# Side-chain replacements in a minibinder for an HxlR-type protein

The starting design is a helical minibinder of 90 residues, modelled against an HTH hxlR-type domain-containing protein from Pseudomonadota. Every structure and binding outcome here is computed, and none comes from an experiment.

Target: MDTIGVSGREPVCIPSVEEVAEFRRVVNTVIGKWKIDILFVLLAGPRRFGELRRLLPGITQTMLTSQLRALEADGLVGRTAFATIPPRVDYELTGAAYALKPIFADLVGWSRNRKGLAPSVQGVCATAEEGWGAQDA

Starting design: SGLTKRMIKELMKMIMAFMKAQGVSKSKRRAVMKAARRALERLAREGASIHEIINALRKILREILGGGAELHENIDDLLAYMNDYLEENQ

In silico complex, binder last:
Amino acid sequence: MDTIGVSGREPVCIPSVEEVAEFRRVVNTVIGKWKIDILFVLLAGPRRFGELRRLLPGITQTMLTSQLRALEADGLVGRTAFATIPPRVDYELTGAAYALKPIFADLVGWSRNRKGLAPSVQGVCATAEEGWGAQDA
Amino acid sequence: SGLTKRMIKELMKMIMAFMKAQGVSKSKRRAVMKAARRALERLAREGASIHEIINALRKILREILGGGAELHENIDDLLAYMNDYLEENQ
Repeated sequence: MDTIGVSGREPVCIPSVEEVAEFRRVVNTVIGKWKIDILFVLLAGPRRFGELRRLLPGITQTMLTSQLRALEADGLVGRTAFATIPPRVDYELTGAAYALKPIFADLVGWSRNRKGLAPSVQGVCATAEEGWGAQDA
Repeated sequence: SGLTKRMIKELMKMIMAFMKAQGVSKSKRRAVMKAARRALERLAREGASIHEIINALRKILREILGGGAELHENIDDLLAYMNDYLEENQ
């Protein structure tokens, strides 16, 4: 029980304006075919650039470079260049990116449940308060 | 913002070191170095973008060295490193 004396007069069924804006910012950080694919490939651990090219069929060198730079700028991917022989560049998820894993799992789970519940979904009140320990980068 | 003689020299050193580490034969190394120098000098005169430079080198390395998936991944690693070098020295 634990909701704290929040007014019980009416349930809060929709997110606040601030919560919607925050959600939009988060989604924009990860939206894009290649960004999501890159994040998922990196869940298994660090990858060399060449491995990412192989695991992402159809991506060009230029596109992979630009997507990785965007993810790095957003704090989701770390990049390490090695001046070894041969030289290589490794990429890995940051802690902030790993924190997205259970969130993505829940999203997929929701999608599967919705397919099984449509069209019988009743007017369900769903409130999302940001408080689930997401780490920002 | 262009491909300078100094940058060409550094890229050629990276390519040679790469080929030696991959065990590439002397004759193939000579062919790559000749083709790569010619291409880099042309691209420098044309004011080519980093993308154009990297793409040209990728074609040369793949065509002359051939090889399987592992070598191609290693070539892509080299090219990503070169891309960083070129951006840092523009």

The binder's fourth helix supplies most of the interface, pairing acidic side chains with target Arg48, Arg53, Arg54, Arg69 and Arg79. Helix 3 rests against target Gln61 and Thr62, while helix 1 meets a target loop at Ile85 and Pro86. Each round is compared with the baseline, the best design so far. Residues belong to the binder unless marked as the target's.

Round 1. His51, on helix 3, hydrogen-bonds to target Thr62. What is the expected affinity change for His51Asn? Prediction: none to speak of, so His51 stays. Asparagine packs against the same threonine, suggesting that the hydrogen bond is dispensable.

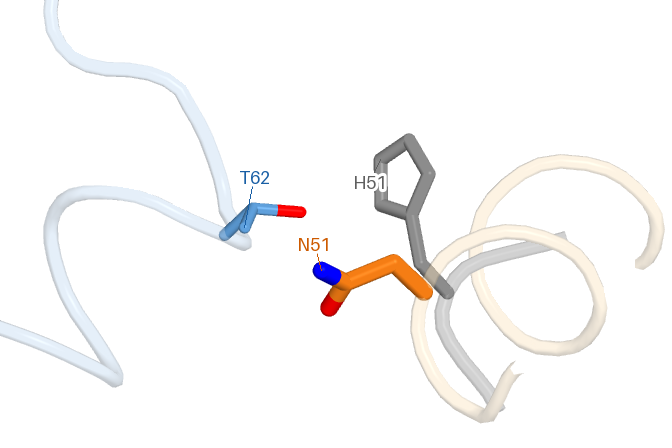
His51Asn beside target Thr62, with the old side chain gray, the new one orange and target residues blue. Only one of the repeated predictions is pictured each time, with dashes for its possible hydrogen bonds; the discussion ignores those that don't recur across predictions.

Round 2. Asp76, on helix 4, forms a salt bridge with target Arg53. True or false: Asp76Glu changes binding very little? Prediction: false; binding deteriorates. The variant has no reliable pose. Since the charge is unchanged, glutamate's extra length is the likely problem.

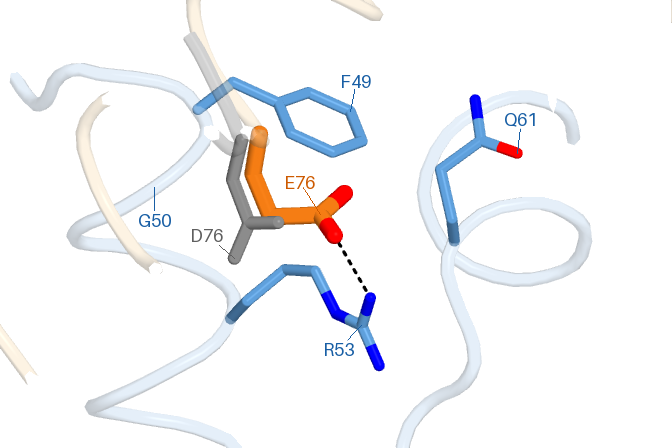
Asp76Glu with target Phe49, Gly50, Arg53 and Gln61.

Round 3. On helix 4, Glu73 pairs with target Arg48 and Arg54, and Leu78 touches target Pro87. How do Glu73Tyr and Leu78Trp affect the favorability of binding? Prediction: it goes down. The binder cannot be placed with confidence, and lost charge, added bulk or both could be responsible.

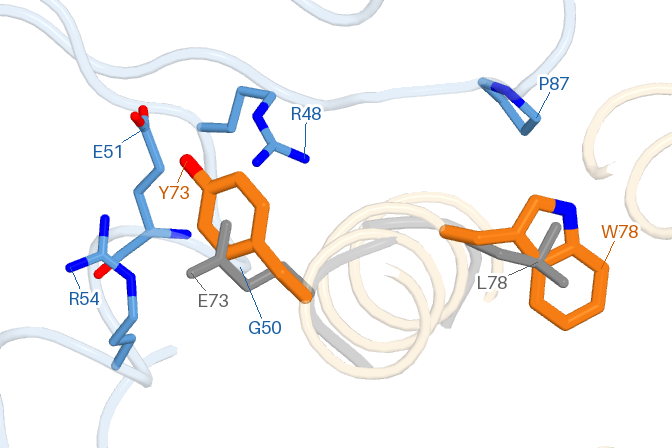
Glu73Tyr and Leu78Trp overlaid on the baseline pose, near target Arg48, Arg54 and Pro87.

Round 4. Asp77, on helix 4, pairs with target Arg48, touches target Arg88 and hydrogen-bonds to the backbone of target Gly50. What's the binding verdict on Asp77His? Prediction: unfavorable, with far weaker binding. No dependable pose emerges. A larger, mostly neutral ring probably cannot replace a compact acid among these arginines.

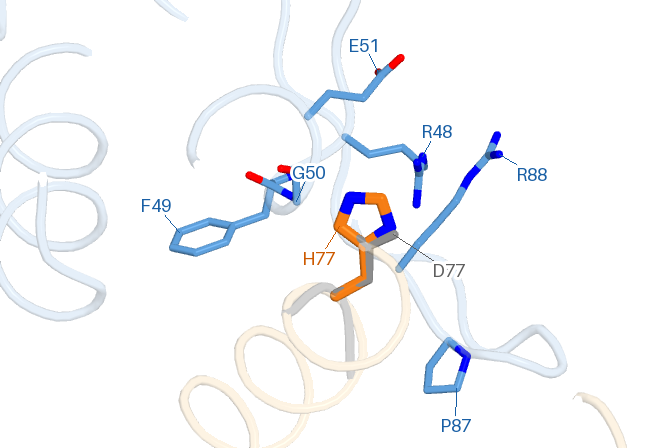
Asp77His overlaid on the baseline pose, near target Arg48, Gly50 and Arg88.

Round 5. Phe18, on helix 1, lies against target Pro86, and Leu78 against target Pro87. How should affinity change with Phe18Ile and Leu78Phe? Prediction: a decrease. The pose is uncertain. Both positions remain hydrophobic, so shape may matter here, though neither replacement can be singled out.

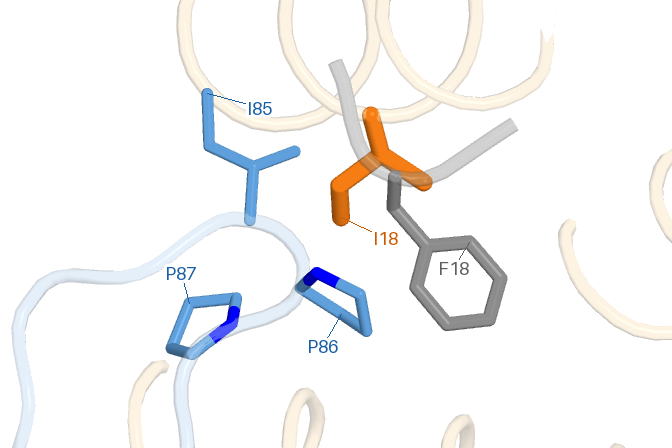
Phe18Ile with target Ile85, Pro86 and Pro87.

Round 6. Ala80, on helix 4, touches target Phe49. True or false: Ala80Glu makes little difference? Prediction: false; binding improves greatly, and this becomes the baseline. Glu80 keeps that contact, reaches target Val89, hydrogen-bonds to target Thr65 and Tyr91, and forms a salt bridge with target Arg69, which Asp84 gives up. It appears to fill a site whose polar groups alanine cannot reach.

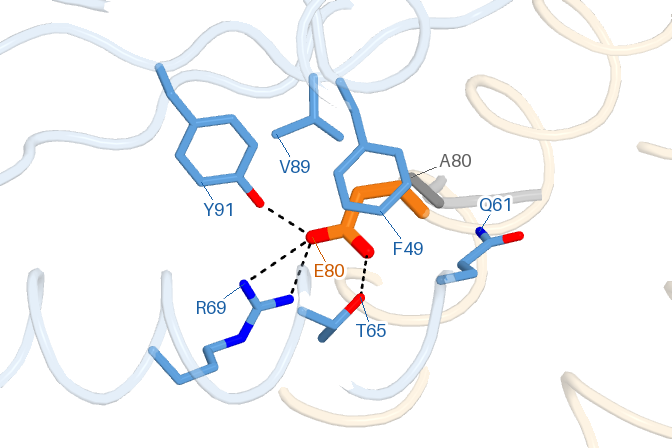
Ala80Glu with target Phe49, Thr65, Arg69, Val89 and Tyr91.

Round 7. Ala21, on helix 1, now only grazes target Ile85. What does Ala21Ser do to the favorability of binding? Prediction: it goes up, and Ser21 joins the baseline. Serine brushes target Ile85 and Pro86, contacts too faint to explain the gain.

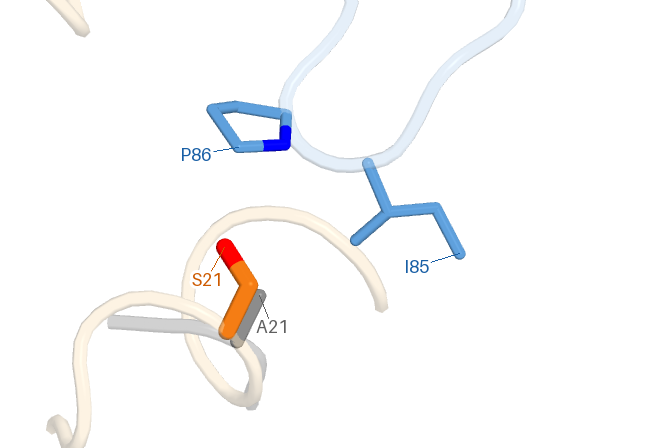
Ala21Ser with target Ile85 and Pro86.

Round 8. Glu80 has polar partners in target Thr65, Arg69 and Tyr91. What's the verdict on Glu80Gln? Prediction: unfavorable, with much weaker binding. Glutamine hydrogen-bonds to target Gln61 and Thr65, but loses the salt bridge and the bond to the tyrosine. The two side chains are nearly the same size, which points to the negative charge as the important feature.

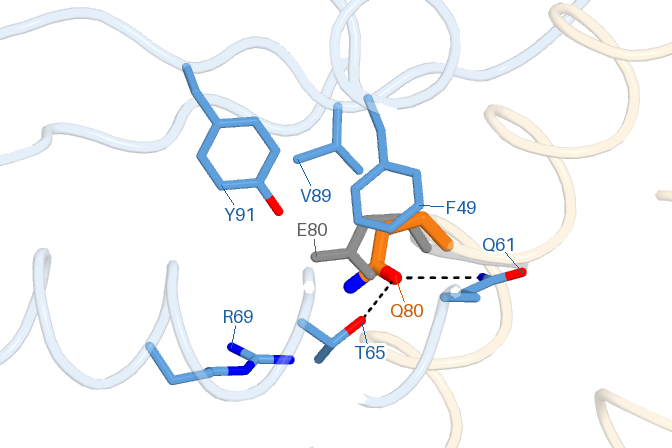
Glu80Gln with target Gln61, Thr65, Arg69 and Tyr91.

Round 9. Glu73 pairs with target Arg48 and Arg54, and Glu80 with target Arg69. What affinity change is expected from Glu73Asp with Glu80Phe? Prediction: a decrease. Asp73 keeps both salt bridges, while Phe80 packs against target Phe49, Thr65 and Val89 without polar bonds. Losing those bonds may contribute, but the two replacements are not separated.

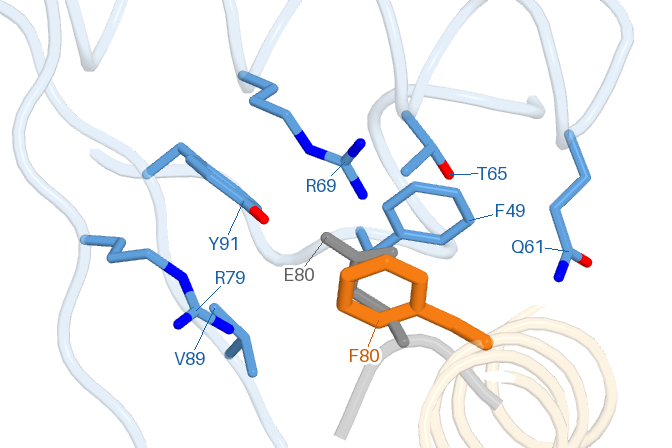
Glu80Phe with target Phe49, Thr65, Arg69 and Val89.

Round 10. Asp76 pairs with target Arg53, and Glu80 bonds to target Thr65, Arg69 and Tyr91. True or false: Asp76Asn with Glu80Pro leaves binding much the same? Prediction: false; it deteriorates sharply. There is no trustworthy pose to inspect. Two charges disappear, and proline may also distort helix 4.

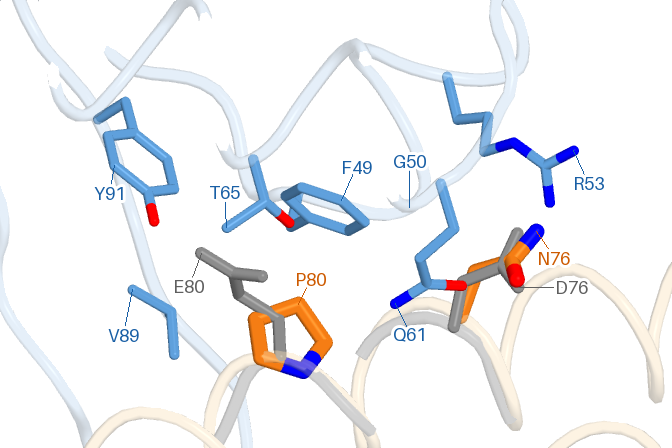
Asp76Asn and Glu80Pro overlaid on the baseline pose, near target Arg53, Thr65 and Tyr91.

Round 11. Ala17, on helix 1, just reaches target Ile85. How does Ala17Val affect the favorability of binding? Prediction: it is essentially unaffected, so Ala17 stays. Valine sits more fully against the isoleucine, but that extra hydrophobic contact seems to count for little.

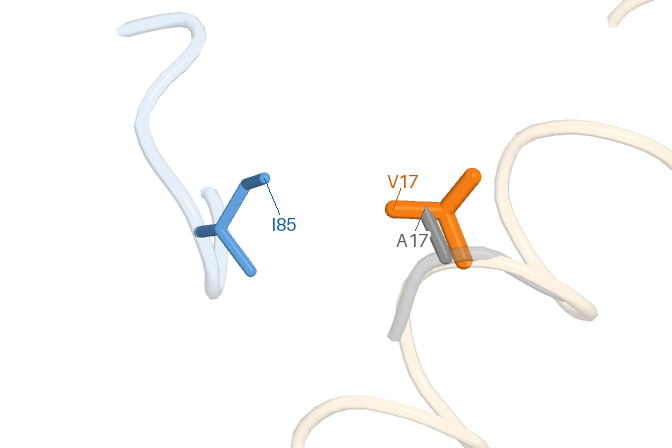
Ala17Val beside target Ile85.

Round 12. Asp76 contacts target Phe49, Arg53 and Gln61, while Leu78 rests on target Pro87. What's the verdict on Asp76Glu with Leu78Tyr? Prediction: unfavorable, with far weaker binding. The binder's placement is unresolved. Asp76Glu is already a setback alone in round 2, and the bulkier tyrosine may add to it.

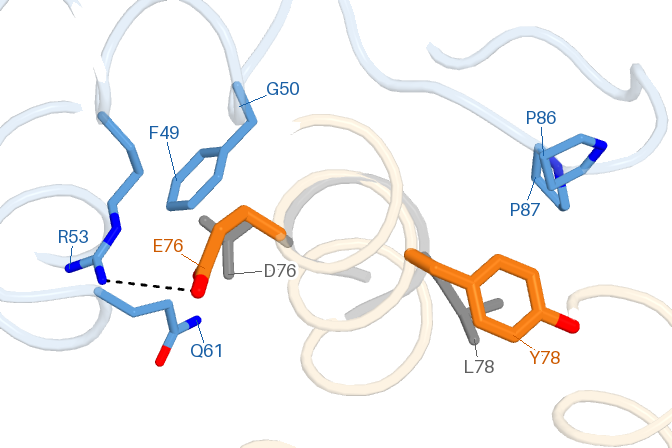
Asp76Glu and Leu78Tyr with target Phe49, Arg53, Gln61 and Pro87.

Round 13. Arg58, on helix 3, sits near another positive charge, target Arg53. What is the expected affinity change for Arg58Glu? Prediction: an increase, and Glu58 is carried forward. It forms a salt bridge with that arginine, plausibly turning repulsion into attraction.

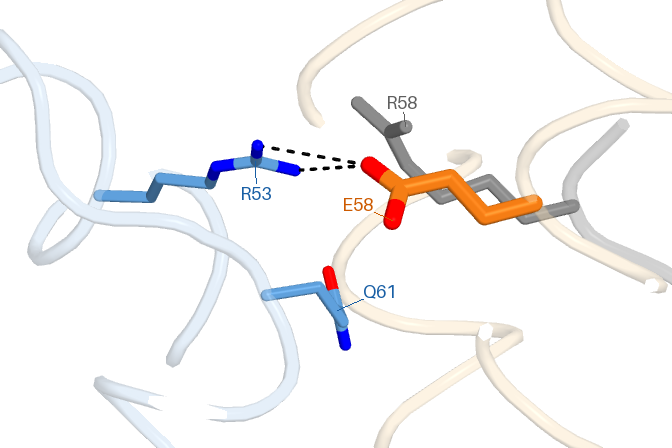
Arg58Glu with target Arg53 and Gln61.

Round 14. Glu58 and Asp76 now share target Arg53. True or false: Glu58Trp with Asp76Gln hardly alters binding? Prediction: false; it deteriorates greatly. The binder adopts a different pose, with Trp58 making no lasting contact and Gln76 meeting target Arg79, Pro87 and Val89. Removing both acids probably releases an anchor.

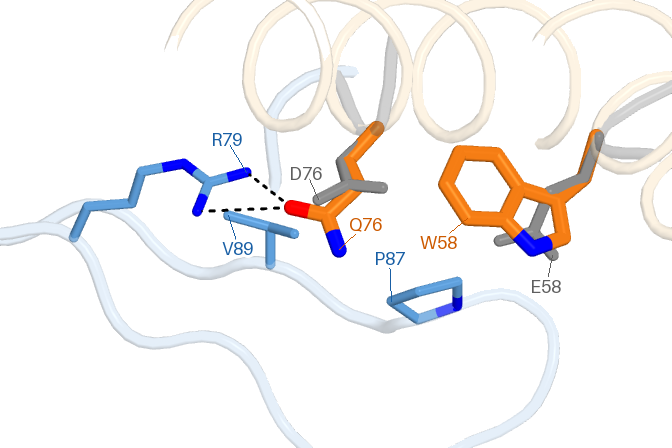
Asp76Gln and Glu58Trp, with the baseline overlaid on the variant's pose, near target Arg79, Pro87 and Val89.

Round 15. Tyr81, on helix 4, spreads across target Ala81, Phe82, Ala83, Pro87 and Val89. How does the favorability of binding respond to Tyr81Ile? Prediction: it goes down. Isoleucine reaches only the last two, suggesting that this hydrophobic patch needs the breadth of a ring.

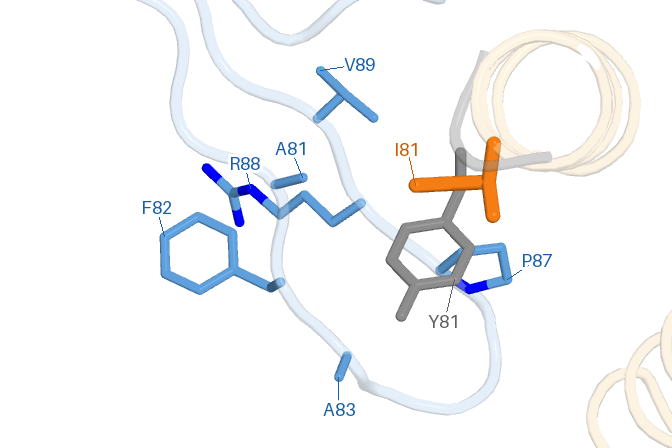
Tyr81Ile with target Ala81, Phe82, Ala83, Pro87 and Val89.

Round 16. His51 touches target Thr62, and Asp84, on helix 4, forms a salt bridge with target Arg79. What's the verdict on His51Asn with Asp84Ile? Prediction: favorable, with stronger binding, and both are kept. Asn51 still meets the threonine, while Ile84 packs against target Arg79 and Val89. His51Asn alone changes little in round 1, so this packing is the likelier cause, although the baseline has since changed.

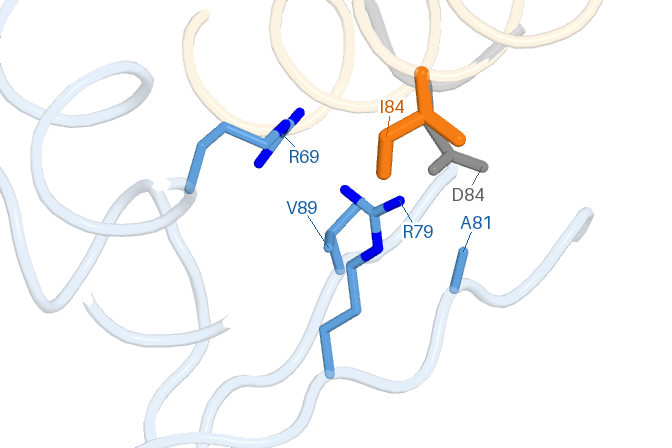
Asp84Ile with target Arg69, Arg79, Ala81 and Val89.

The best design overall is that of round 16, which carries Ala21Ser, His51Asn, Arg58Glu, Ala80Glu and Asp84Ile. Its interface is modelled with confidence, and it is predicted to bind far better than the start.

Final design: SGLTKRMIKELMKMIMAFMKSQGVSKSKRRAVMKAARRALERLAREGASINEIINALEKILREILGGGAELHENIDDLLEYMNIYLEENQ

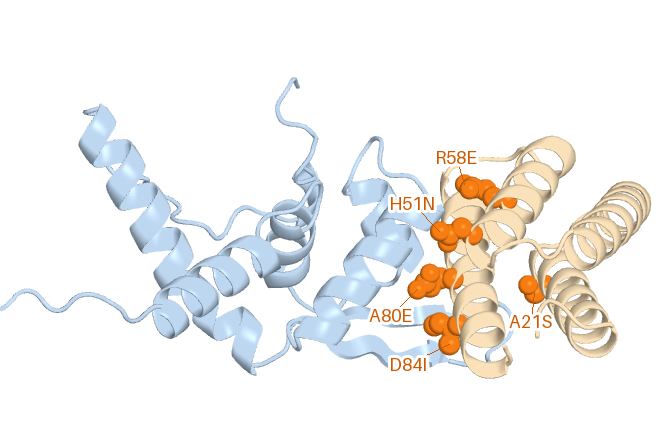
The final complex, with the target pale blue, the binder pale orange and side chains that differ from the start as orange spheres.

For this target, the predictions favor an acidic helix 4 facing the arginines. The clearest preferences are glutamate at 80, reaching target Thr65, Arg69 and Tyr91, and compact aspartates at 76 and 77. Glutamate at 58 gives target Arg53 a second partner, and an acid at 73 pairs with target Arg48 and Arg54.

Beside these charges, the predictions favor a broad ring at 81 and probably a hydrophobic side chain at 84, along with serine at 21 for reasons that remain unclear. They argue against a positive charge at 58, a longer side chain at 76, and losing the acid at 77 or 80. Aromatic replacements for Leu78 also fare poorly, although each comes with another change.